# Mutating a nanobody against the antitoxin of a YhaV-PrlF module

The target was the bifunctional DNA-binding transcriptional regulator/antitoxin component of the YhaV-PrlF toxin-antitoxin module from Streptomycetaceae, or possibly one domain of it.

Target sequence: MDGLPASVDHDILAHRSIAAIATIRETLGCTVHQAVDAYARRYEELRRDRPGDFRQELRGDRPKDFRPSPEE

Starting nanobody, numbered sequentially along the chain: DVQLVESGGGLVQPGGSLRLSCVASGFTFSSYNMGWVRQAPGKGLEWVSEILSGGSIYYADSVKGRFAISRDNAKNTLYLQMNRLKPEDTAVYYCARGEDFPSGDFYAGQGTQVTVSS

Here is the predicted structure of the unmutated complex.
Amino acid sequence: MDGLPASVDHDILAHRSIAAIATIRETLGCTVHQAVDAYARRYEELRRDRPGDFRQELRGDRPKDFRPSPEE
Amino acid sequence: DVQLVESGGGLVQPGGSLRLSCVASGFTFSSYNMGWVRQAPGKGLEWVSEILSGGSIYYADSVKGRFAISRDNAKNTLYLQMNRLKPEDTAVYYCARGEDFPSGDFYAGQGTQVTVSS
């Protein structure tokens, strides 16, 4: 996919989104917004291709702020 | 809407301690991963520590054993206890909110300056 370190996938699968975004930003020399976009794309790829590799004991709850289709 | 307000920075001597606080508003604090990143003068952003909504805690190798992250969900507050501070820890420290699902947003506050010098 990219020149991103393998640690980014490990961080994503462990739900360490802040660590993953920080690593992407420093590796690519990009803006924070670009790093978030890259994180989001890789997250979706991992959910599609390796859903069983996400750490499940850390995913017992879902965010309470999350609304499937917020219209406001 | 989302606000993160850091405080607790200051000037300390090497070997000293500081406790940083970050008060959050505009979202359900308990549902998000929270963490600290820092930026030293003229340097890039460095991840320091992260505490997940489920309670798991992670540290960068450079601070492991010296820093302790914690959260108080009832007070919407994130903490970083920094012990045995070194000149290398001098930076602006930012509180950051992470997300379990991508939303296209990354939130950080205004930062609080920590200076470790004699």

All structures and outcomes here were predicted by computer, and none was tested in an experiment.

Round 1. The mutation G54L, in the nanobody's second complementarity-determining region (CDR2), left predicted binding about the same. Gly54 had made no consistent contact, whereas the leucine rested against target Glu57. A hydrophobic side chain probably gained little beside a charged loop residue, and the starting design remained the running best.

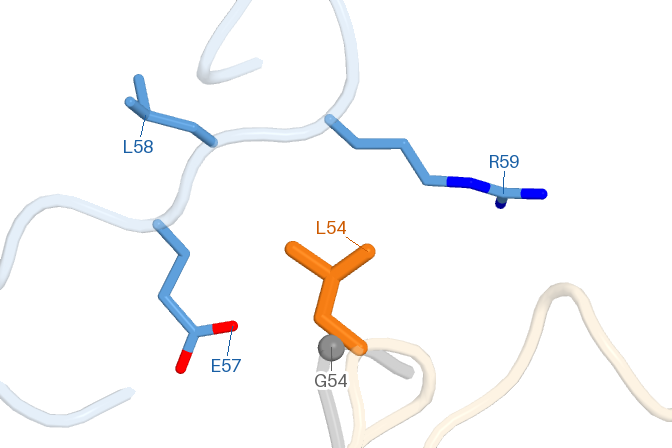
G54L with target Glu57, Leu58 and Arg59, showing the old side chain in gray, the new one in orange and target residues in blue. These views use one predicted model apiece and draw its polar contacts as dashes; the discussion ignores those that don't recur across predictions.

Round 2. With Y58E, at the far end of CDR2, the design scored below the running best. Binder Tyr58 had lain against target Arg16 and hydrogen-bonded to target Arg55. Glutamate might seem a natural partner for arginines, but the variant could not be placed reliably on the target. Opposite charge apparently did not make up for losing the tyrosine's flat ring and hydroxyl.

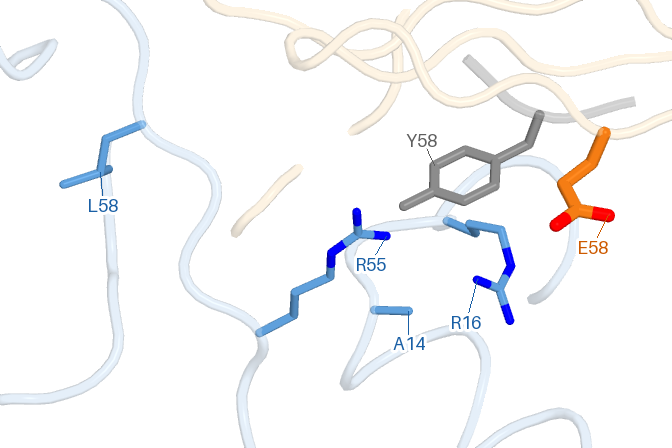
Y58E with target Ala14, Arg16, Arg55 and Leu58.

Round 3. Predicted binding was weaker after D105V, in CDR3. Binder Asp105 had only grazed target Val36, and the valine variant had no dependable binding geometry. So marginal a contact did not explain the loss.

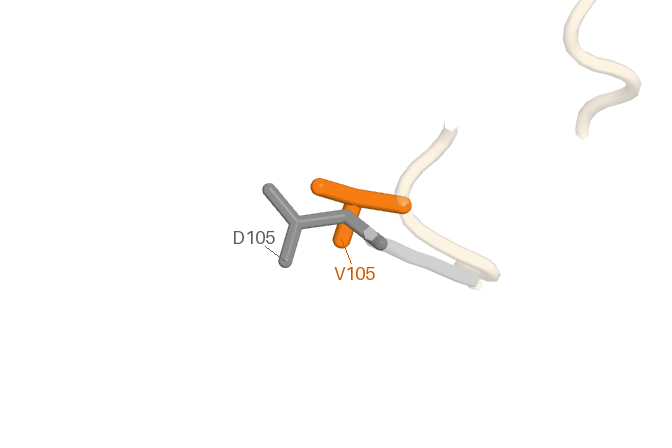
D105V, with no target residue near enough to be drawn.

Round 4. E50L, at the start of CDR2, ranked far lower than the running best. Binder Glu50 had pressed against target Arg16 and Ile18 while hydrogen-bonding to the backbone of Ser17, Ile18 and Ala19. A target helix begins there, and the exposed amide groups of a helix's first turn suit a carboxylate well. A leucine side chain cannot accept hydrogen bonds, which was probably why no convincing complex emerged.

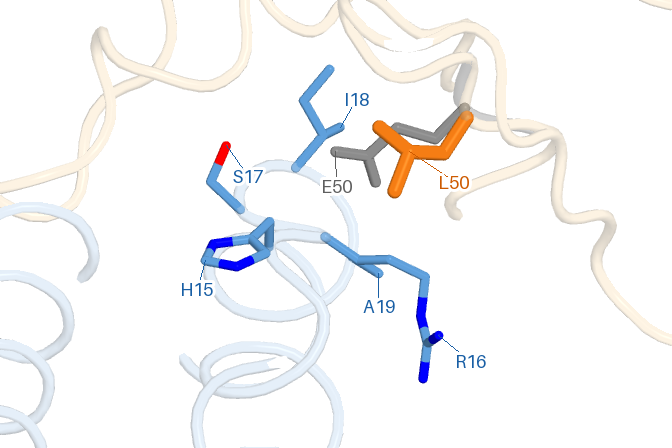
E50L laid onto the earlier design's pose, with target His15, Arg16, Ser17, Ile18 and Ala19.

Round 5. The CDR1 mutation N33R was expected to give a much weaker binder. Asn33 had formed a hydrogen bond to the backbone of target His15, and with arginine in its place the nanobody's position became uncertain. The long, charged side chain may have been unable to fit where a compact amide had met the target's main chain.

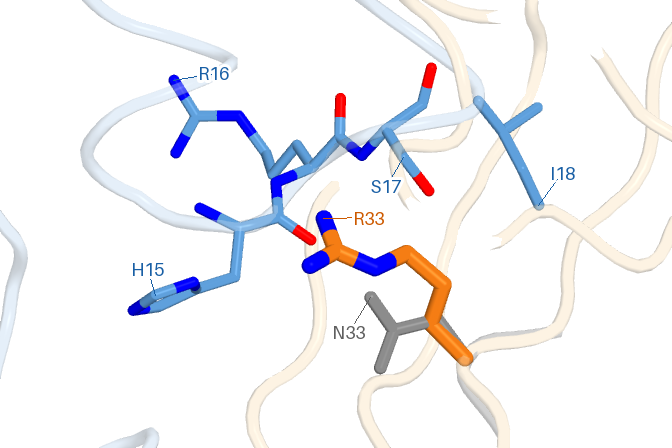
N33R superimposed on the earlier design's pose, with target His15, Arg16, Ser17 and Ile18.

Round 6. P102L, in CDR3, scored far below the running best. The proline had nestled against Tyr43 and Glu44 on a target helix, while the leucine variant yielded no trustworthy arrangement. Proline supplies a small nonpolar surface and also restricts the backbone, so leucine may have kept the hydrophobic character but lost the loop's shape.

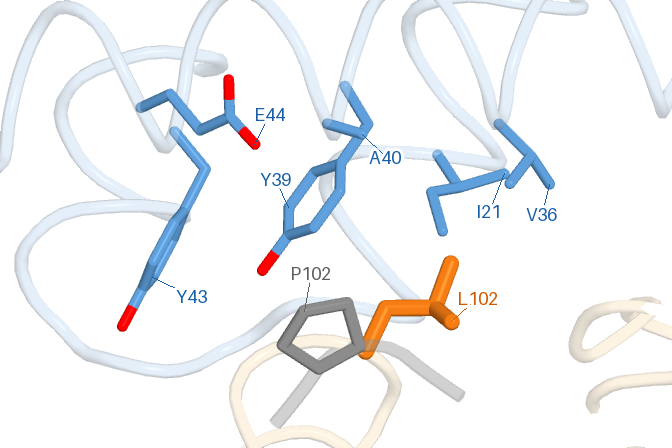
P102L with target Ile21, Val36, Tyr39, Ala40, Tyr43 and Glu44.

Round 7. After F106V, near the end of CDR3, predicted binding was much weaker. Binder Phe106 had covered a hydrophobic patch formed by target Ile18, Ile21, Val32 and Val36. The variant's placement was unreliable. Valine is also nonpolar, but it was probably too short to span these helical residues.

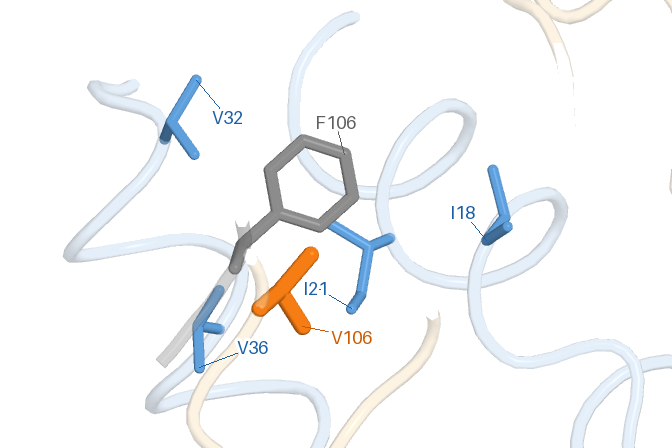
F106V laid onto the earlier design's pose, with target Ile18, Ile21, Val32 and Val36.

Round 8. F106W put a larger ring at the same position and ranked far lower. Phenylalanine's fit against the target's hydrophobic patch gave way to a poorly defined complex. Since a smaller and a larger nonpolar residue had both fared badly, the patch seemed to select for shape as well as hydrophobicity. The starting design was still the running best.

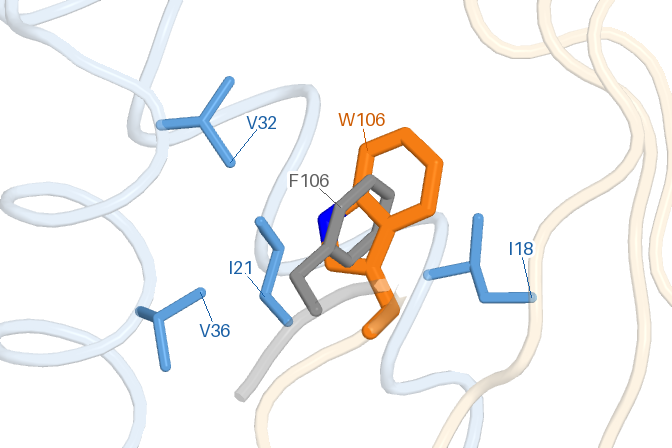
F106W superimposed on the earlier design's pose, with target Ile18, Ile21, Val32 and Val36.

Round 9. With F27R, in CDR1, predicted binding was much stronger. Neither the phenylalanine nor the arginine made lasting contact with the target, but binder Asn33 gained a hydrogen bond to target Ser17. The mutation may have acted indirectly by adjusting the CDR1 loop, although the contacts did not fully account for so large an effect. F27R was carried forward in the new running best.

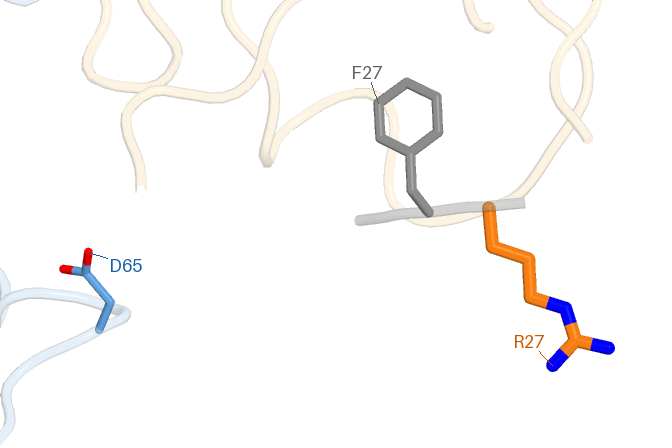
F27R with target Asp65.

Round 10. The CDR3 mutation F101T scored about level with the running best and was not kept. Binder Phe101 had leaned on target Tyr43 and Glu44, whereas threonine merely brushed target Tyr39. The backbone hydrogen bond from binder Asp100 to that tyrosine also disappeared. These losses cost little, suggesting that the ring at position 101 contributed much less than the neighboring Pro102.

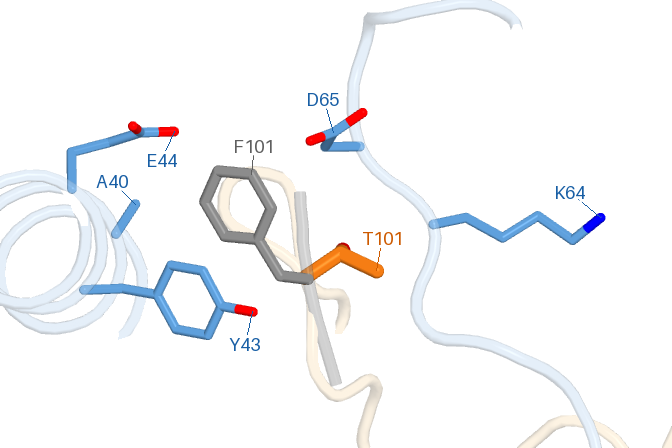
F101T with target Ala40, Tyr43, Glu44, Lys64 and Asp65.

Round 11. A design carrying N33S was expected to be a far weaker binder. Asn33 had by now been hydrogen-bonding to both target Ser17 and the backbone of target His15, but serine made only glancing contact with target Ile18. The nanobody shifted, and its Phe101 came away from target Tyr43. Together with N33R, this suggested that the site needed asparagine's particular reach and amide group.

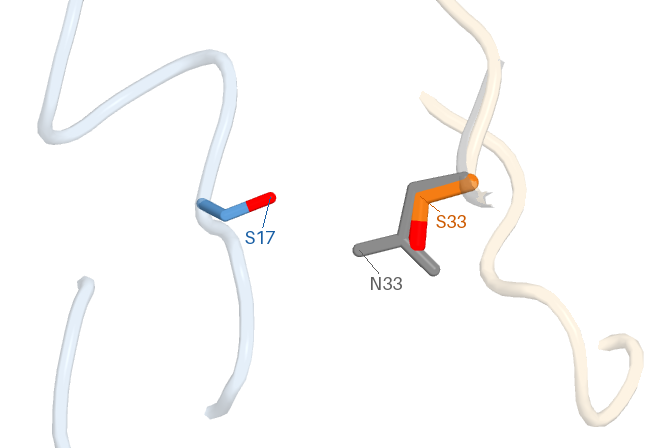
N33S with target Ser17, the old binder laid onto the new pose.

Round 12. S53R, in CDR2, made no appreciable difference to the ranking. Binder Ser53 had been just within reach of target Arg59, and the new arginine found no regular partner. The position appeared peripheral, like the adjacent Gly54, and the running best kept its serine.

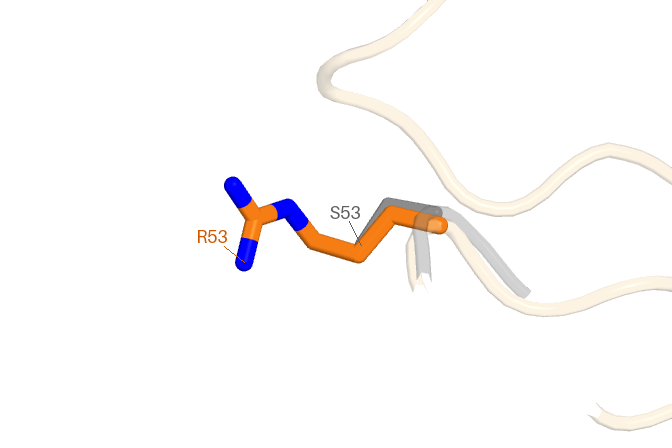
S53R, with no target residue close enough to be shown.

Round 13. The D105Y variant scored far below the running best. Binder Asp105 had lightly touched target Ile21 and Val36, while tyrosine had no persistent contact. Again the contacts did not explain the result. Because valine had also done worse here, aspartate may have helped to maintain the conformation of CDR3.

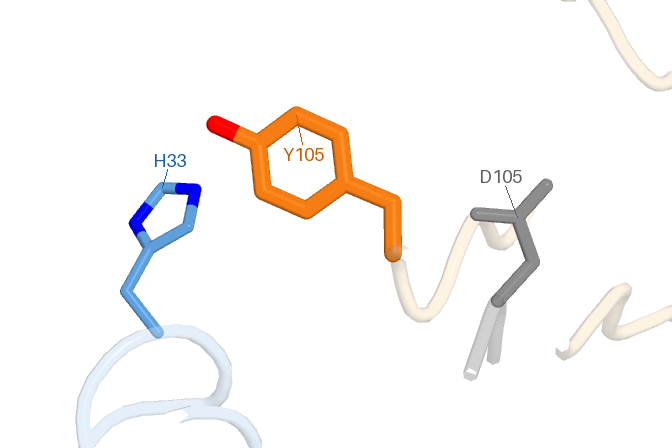
D105Y with target His33.

Round 14. F101G ranked higher than the running best. The phenylalanine's packing against target Tyr43 and Glu44 was lost, as was the backbone hydrogen bond from binder Asp100 to target Tyr39, but Gly101 formed its own backbone hydrogen bond to Tyr39. Threonine had incurred the same losses without that replacement, so glycine's flexibility plausibly let the main chain approach the tyrosine more favorably. F101G joined F27R in the running best.

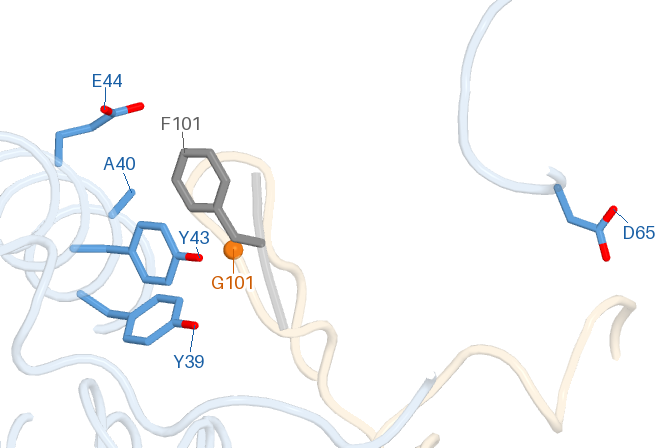
F101G with target Tyr39, Ala40, Tyr43, Glu44 and Asp65.

Round 15. P102R made predicted binding much weaker. Binder Pro102 had still been seated against target Tyr43 and Glu44. Arginine could in principle pair with that glutamate, yet the variant had no well-determined position on the target. As with leucine, the likely cost was the loss of proline's compact, rigid ring.

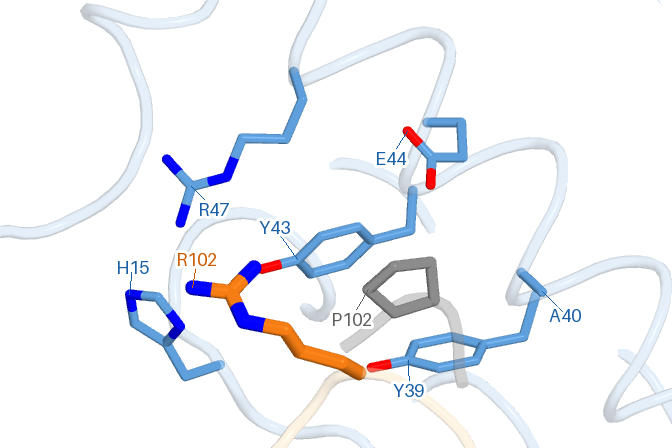
P102R laid onto the earlier design's pose, with target His15, Tyr39, Ala40, Tyr43, Glu44 and Arg47.

Round 16. With Y58L, the design ranked far lower. The new leucine kept contact with target Arg16 and reached the target's own Leu58, and binder Phe106 regained contact with target Val36. However, the hydrogen bond to target Arg55 was gone. Taken with Y58E, this implied that tyrosine's combination of ring and hydroxyl served better than either negative charge or nonpolar bulk alone.

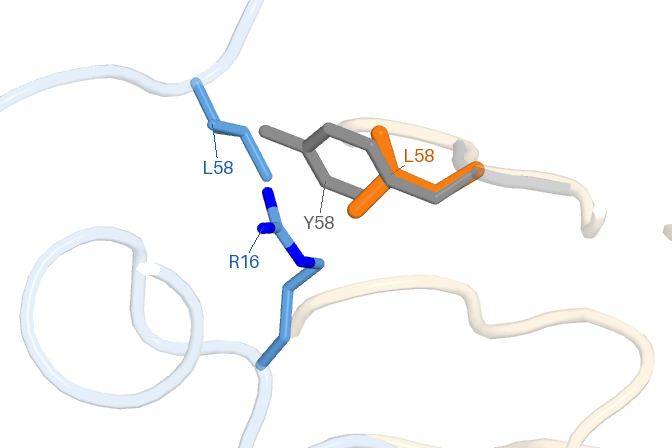
Y58L with target Arg16 and Leu58, the old binder laid onto the new pose.

The best design overall carried F27R and F101G. It ranked far higher than the starting nanobody, and its interface was predicted with moderate confidence.

Final sequence: DVQLVESGGGLVQPGGSLRLSCVASGRTFSSYNMGWVRQAPGKGLEWVSEILSGGSIYYADSVKGRFAISRDNAKNTLYLQMNRLKPEDTAVYYCARGEDGPSGDFYAGQGTQVTVSS

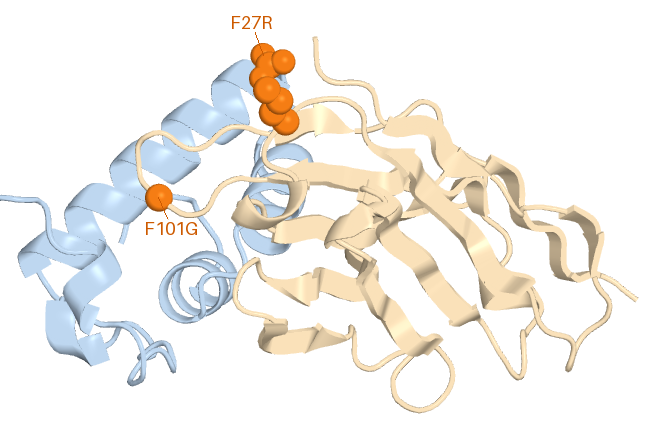
The whole final complex, with the target in pale blue, the binder in pale orange and the side chains changed by F27R and F101G as orange spheres.

Against this target, the predictions favored a binder that met the backbone from His15 to Ala19 with well-fitted polar groups: a carboxylate at binder Glu50 and a short amide at binder Asn33. They favored phenylalanine at position 106 for the hydrophobic patch around target Ile18, Ile21 and Val32, tyrosine at 58 for target Arg16 and Arg55, and proline at 102 against target Tyr43 and Glu44. Binder Leu45, Trp47, Leu52, Ala96 and Asp100 also made contacts in the final model, but they were never varied.

The predictions further favored glycine at binder position 101, whose backbone reached target Tyr39, along with arginine at 27 and aspartate at 105, both of which probably acted indirectly. The larger side chains tried at 53 and 54 offered no advantage. The changes to avoid were replacements at binder positions 33, 50, 58, 102, 105 and 106, where every substitution tried weakened predicted binding, even when its charge or hydrophobicity seemed to match the target.